# Fitting a minibinder to the sheet of a bacterial DUF503 protein

An exposed β-sheet poses two chemical problems for a binder. Its edge offers backbone groups that need hydrogen-bond partners, while its face mixes greasy and charged side chains that must be covered without stranding a charge. The site on this bacterial DUF503 domain-containing protein presented both, with helices alongside.

The target sequence: MVIGYGMISLRIPESGSLKEKRSILSKIIKRTQNEFNVSIAEIGDLDNHKRATIGFAFVGNDSRFINGKVDHLLKFIDGLRIAEVTDSKIEIMVVADFLKDTDWEAGKYDEL

The starting minibinder, 71 residues long: MEFRITVYAPDEGEERSYIVAAKDEELARAALVALQLIVLREAPPDASPEELVAEMRRAIAEYGARIERIR

All structures and outcomes here were computed, and no binding was measured. In each round, a script applied edits to the best design so far, and the variant was ranked against that design.

## The strand pairing and its neighbouring helices

Round 1 combined A21→H in binder strand 2 with A61→E in helix 2, and the ranking was essentially unchanged. H21 kept the backbone hydrogen bond to target I40 and added a contact with target I29, while position 61 stayed clear of the target. The extra contact brought no evident benefit, and the starting design was retained.

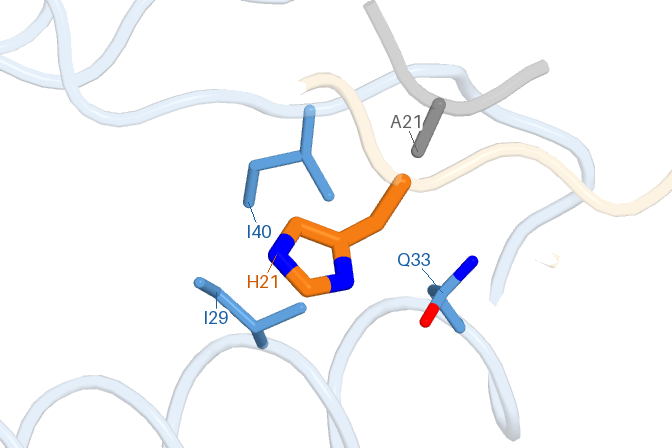
The A21→H edit, with the old side chain gray, the new one orange, and target I29, Q33 and I40 blue. Each close-up shows one of several predicted models, with close polar atoms joined by dashes; the discussion ignores those that don't recur across predictions.

In round 2, A28→G and V33→I, both in helix 1, ranked far lower. Binder A28 had made no lasting contact, whereas V33 had rested against target I3 and F98. The variant could not be placed reliably. Glycine may have loosened the helix, or isoleucine crowded this particular interface, but the two effects could not be separated.

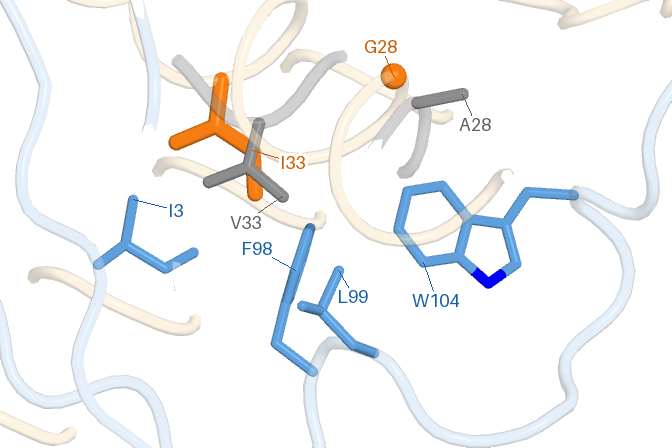
V33→I and A28→G overlaid on the earlier pose, near target I3, F98, L99 and W104.

Round 3 tried A21→E, L27→A and I67→V, and also ranked far lower. In helix 1, L27 had lain against target N37 and V38, its backbone hydrogen-bonded to target S39. Binder I67, in strand 3, had been outside the interface. With no trustworthy pose, the loss of leucine's bulk was only a plausible cause, as was the new charge at the strand pairing.

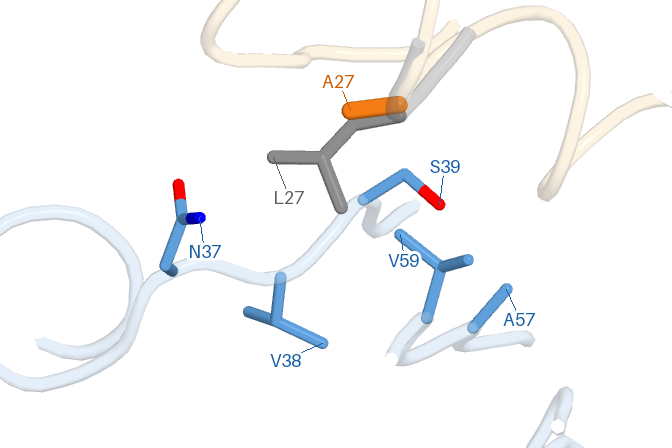
L27→A superimposed on the earlier pose, with target N37, V38 and S39.

With A21→H, A31→G, L32→M and V53→L, round 4 ranked higher and became the best design so far. H21 again reached target I29. In helix 1, G31 grazed target S39 and A57 as alanine had, and M32 preserved the contact with target W104. In helix 2, L53 settled onto target M93, which the shorter valine had only brushed.

Elsewhere, binder A30 gained target V59 and binder I38 gained target I43, while binder I60 left target F98. Leucine's longer reach was an attractive explanation, since H21 had brought no gain in round 1, but no edit was isolated. All four were carried forward.

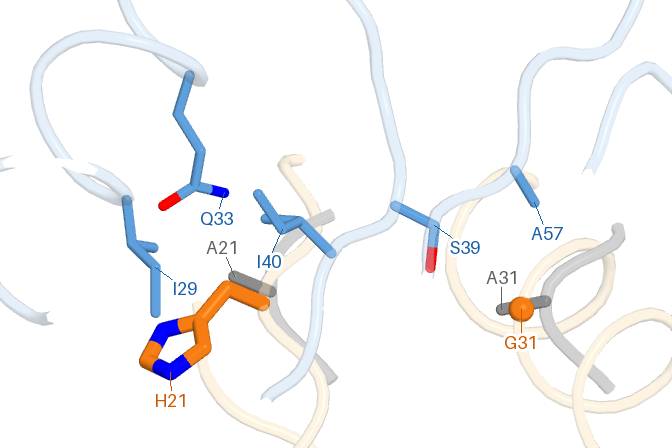
A21→H and A31→G, with target I29, Q33, S39, I40 and A57.

Round 5 paired H21→S with L53→F and ranked lower. S21 kept the pairing with target I40 and gained a backbone hydrogen bond to target Q33, but gave up target I29. F53 spread from target M93 onto V95 and F98. Touching more residues was not enough, perhaps because the rigid ring fitted less comfortably than leucine.

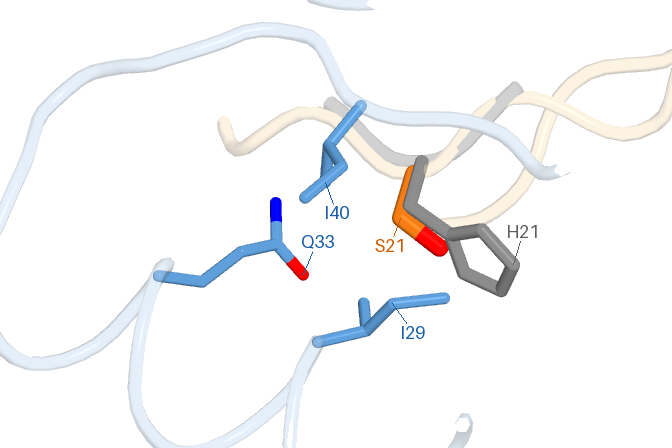
H21→S beside target I29, Q33 and I40.

The edits of round 6, R29→K, V33→I, L53→F and I60→R, ranked lower together. In helix 1, R29 had lain against target W104, whereas K29 merely skimmed target L112. Binder I33 still met target I3, F53 added target F98 to its M93 contact, and R60 in helix 2 newly reached target D103. Arginine's flat guanidinium group suits a tryptophan ring, so losing that contact may have outweighed the additions.

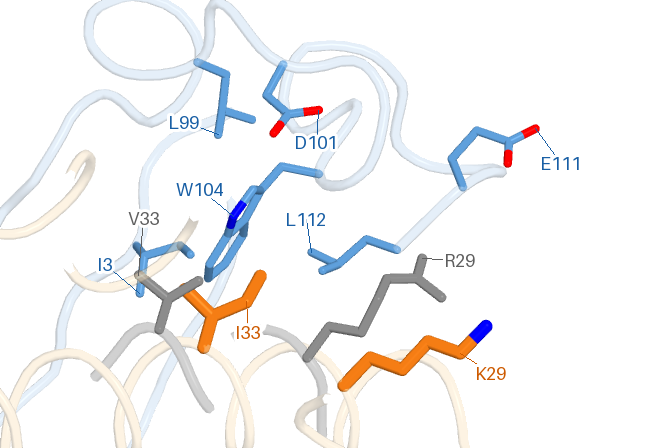
V33→I and R29→K, with target I3, L99, W104 and L112.

## Helix 1 against the sheet

Round 7 introduced A22→P, L27→A and A30→M, and the variant ranked far lower. Binder A22 in strand 2 had touched target S39, L27 had covered target N37, V38 and S39, and A30 had sat against target V59. No dependable pose emerged. Each edit was suspect: proline removes a strand's backbone NH, alanine leaves a gap where leucine was, and methionine needs much more room than alanine.

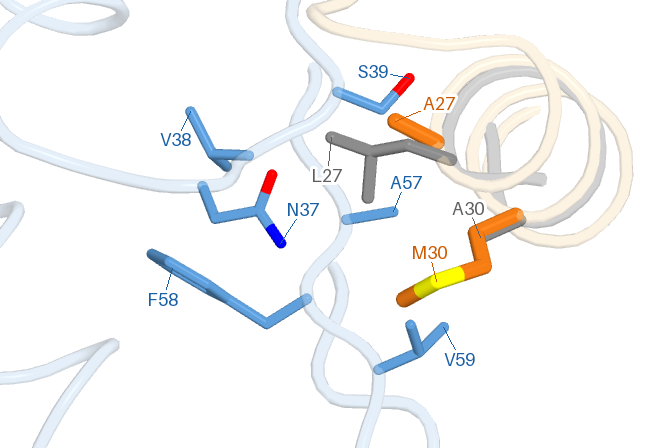
A30→M and L27→A laid over the earlier pose, with target N37, V38, S39 and V59.

In round 8, H21→E, L27→Q, V39→P and R58→A sent the design far lower in the ranking. The binding mode was again unresolved. The first two edits put a charge beside target I29 and a polar amide at the patch around target V38. Binder V39 and R58 had made no consistent contact, but a proline in helix 1 could have damaged the fold without touching the target.

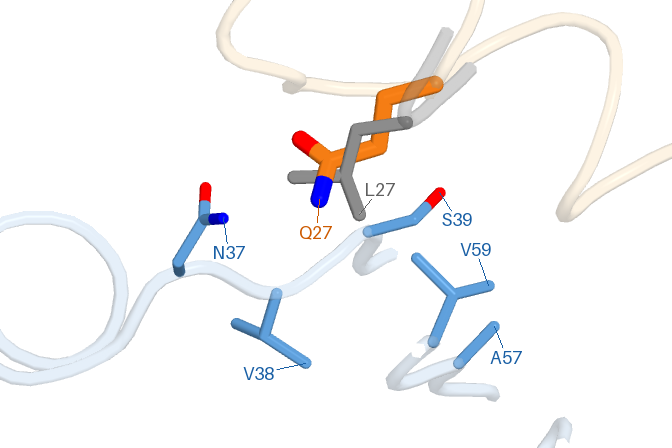
L27→Q overlaid on the earlier pose, near target N37, V38, S39 and V59.

Round 9, comprising I19→E, A30→L, R41→L and I60→K, likewise ranked far lower. L30 extended beyond target V59 to I3, A57 and F58. L41 touched target Y5 but forfeited arginine's salt bridge to target E91, while binder E19 and K60 made only glancing contacts. Binder M32 and R57 also lost target W104 and F98, respectively. The larger side chain at position 30 may have propped the helix off the sheet, compounding the lost charge pair.

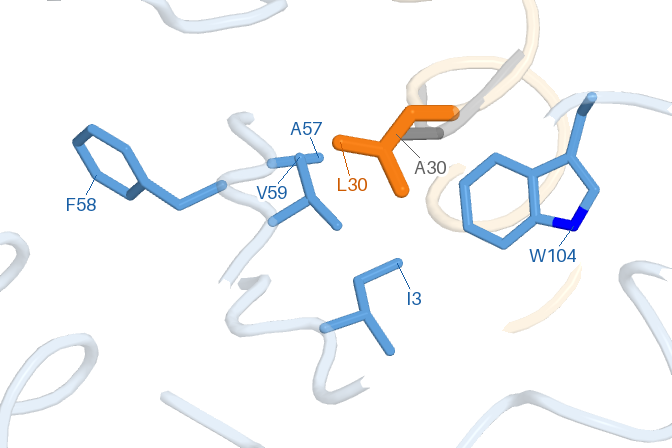
A30→L among target I3, A57, F58, V59 and W104.

## The strand edge and helix 2

Round 10 tested H21→E, V33→I and L53→V, which ranked lower. E21 held on to target I29 and I40 and added Q33, and binder I33 reached target F98 as well as I3. However, V53 drew back to a faint contact with target M93, and binder M32 lost target W104. This was consistent with position 53 needing leucine's length, though it did not prove it.

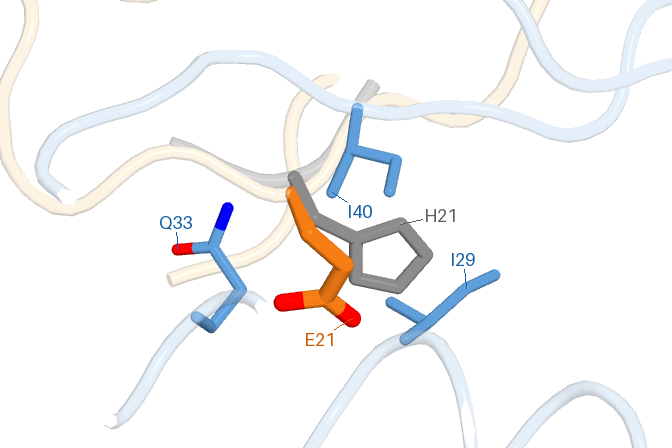
H21→E with target I29, Q33 and I40.

P44→L, M56→A and A61→E ranked higher in round 11, and all three entered the best design so far. Loop position 44 stayed off the target. In helix 2, trimming M56 removed its contact with target F98, while E61 picked up target T102, which it had not done in round 1. The smaller residue at 56 may have let the helix settle differently, but the contacts did not clearly explain the gain.

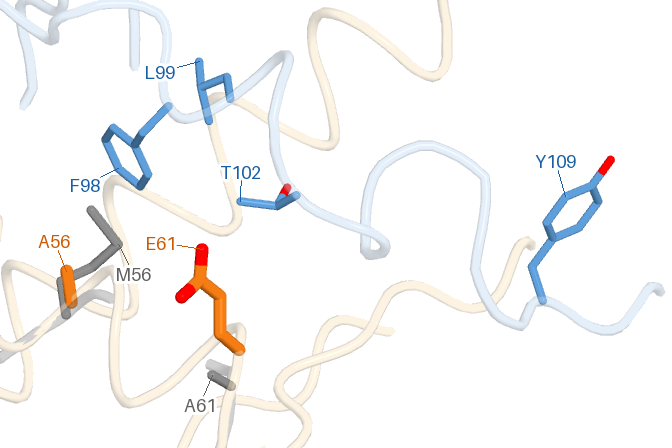
M56→A and A61→E, with target F98, L99, T102 and Y109.

## The inner and outer faces of helix 1

Round 12 brought A30→V, A34→D, L37→S and E61→D, and ranked far lower. Binder A34 had sat against target Y5, L37 against target Y5 and M93, and E61 against target T102. A30 had lightly touched target I3, A57 and V59. The variant found no convincing placement. Aspartate and serine on this nonpolar face were likely liabilities, because burying them costs favorable interactions with water.

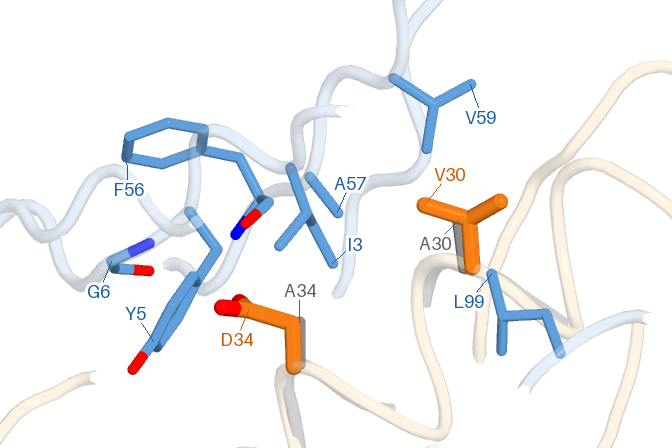
A34→D and A30→V superimposed on the earlier pose, with target I3, Y5, A57 and V59.

In round 13, Q36→L and V39→H lifted the design higher in the ranking, and both were kept. Neither helix 1 position engaged the target before or after. Elsewhere, binder P49 gained target M93, while binder V33 lost target I3 and binder L37 lost target M93. The benefit was presumably indirect, perhaps through the way the binder's helices sat together.

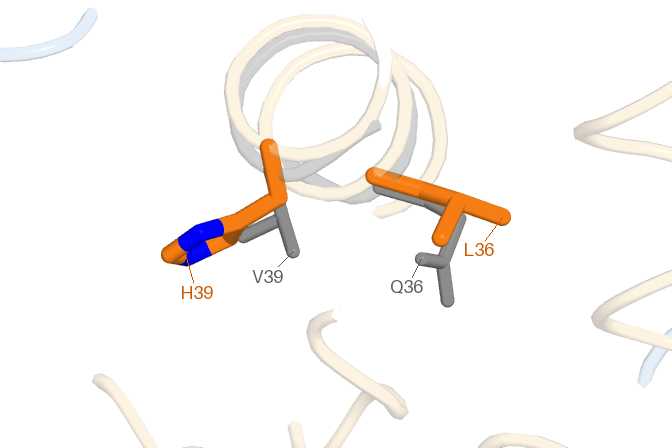
Q36→L and V39→H, with no target residue near enough to be drawn.

Round 14 combined A28→Y, I38→T, E42→R and G64→D, and came out lower. Y28 traded a faint contact with target S39 for a fuller one with W104. Binder I38 had covered target Y5, M7 and I43, but T38 only grazed the first two. Binder R42 remained marginal near target M7, and loop residue D64 stayed clear.

Binder E26, V33 and L37 regained target V59, I3 and M93, respectively, while binder L27 lost target S39. The smaller, more polar residue at 38 seemed the likeliest cost.

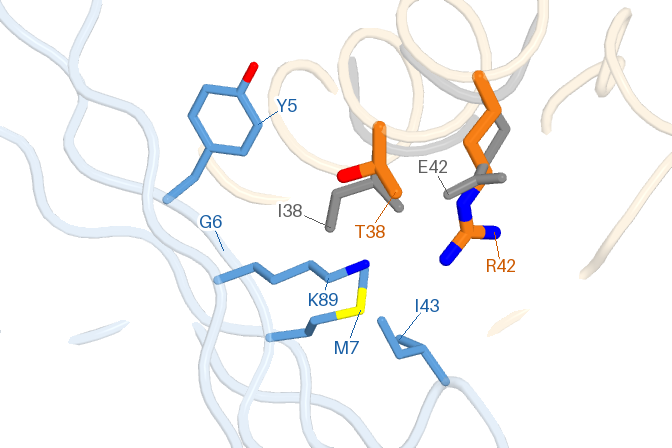
I38→T and E42→R, with target Y5, M7, I43 and K89.

Round 15 repeated A28→G and V33→I, and ranked about level with the best design so far, which stayed in place. G28 lost a faint contact with target S39, and I33 met target F98 and L99 just as valine had. The same pair had ranked far lower in round 2, so its effect evidently depended on the surrounding sequence.

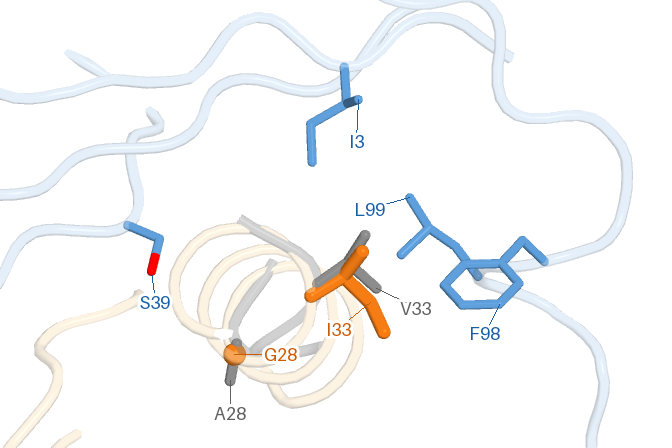
V33→I and A28→G beside target I3, S39, F98 and L99.

## The flanks of the sheet

Round 16 made the edits Y18→N, E42→M, L53→Q and G64→I, and ranked far lower. In strand 2, Y18 had leaned on target I43, which N18 scarcely reached. Q53 kept target M93 but exchanged the V95 contact for hydrogen bonds to the backbone of target V94 and A96. M42 closed onto target M7, I64 brushed target K108, and binder I38 gained target G6.

Meanwhile, binder V20, R29 and V33 lost target A41, W104 and F98, respectively. The new hydrogen bonds apparently could not repay such widespread loss of packing.

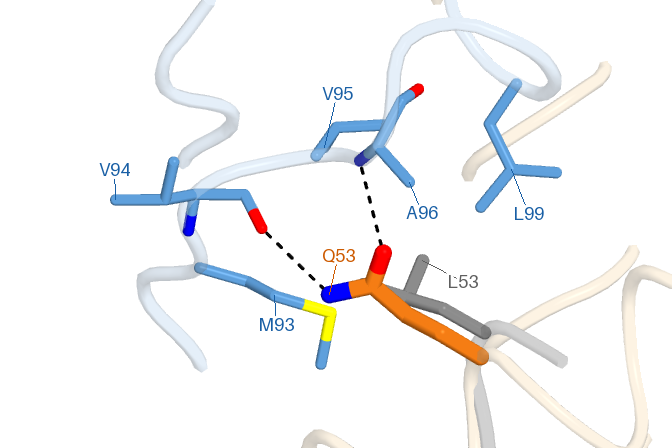
L53→Q with target M93, V94, V95, A96 and L99.

## The interface as a whole

The best design overall came from round 13. It carried A21→H, A31→G, L32→M, Q36→L, V39→H, P44→L, V53→L, M56→A and A61→E. It ranked far higher than the start, and its interface was predicted with confidence.

Its sequence: MEFRITVYAPDEGEERSYIVHAKDEELARAGMVALLLIHLREALPDASPEELLAEARRAIEEYGARIERIR

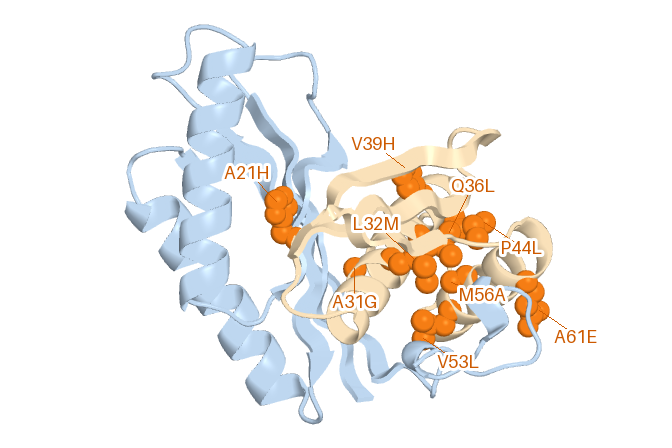
The final complex, with the target pale blue, the binder pale orange, and side chains that differ from the start as orange spheres.

Because edits always came in groups, preferences at single positions remained inferences. At the sheet's edge, the predictions favored a binder strand paired through residue 21 to the backbone of target I40. Around it sat an aromatic Y18 against target I43, a nonpolar V20 against target A41 and a small A22 beside target S39.

Along helix 1, they favored leucine at 27 over target N37 to S39, small residues at 30 and 34, and aliphatic ones at 37 and 38 over target Y5 and M7. Valine or, in the final background, isoleucine at 33 suited target F98 and L99. Binder R29 and M32 covered target W104, and binder R41 paired with target E91.

In helix 2, they favored leucine at 53 against target M93 and V95, with binder P49 and L52 also meeting M93. Binder A56, R57 and I60 surrounded target F98 in the final model, and R57 formed salt bridges with target D101 and D103.

The predictions argued against designs that shortened binder Y18 or L27, enlarged A30, replaced R29 or R41, or put proline within strand 2 or helix 1. They also favored keeping polar side chains out of positions 27, 34, 37, 38 and 53, leaving a close-fitting nonpolar face with charges paired at its rim.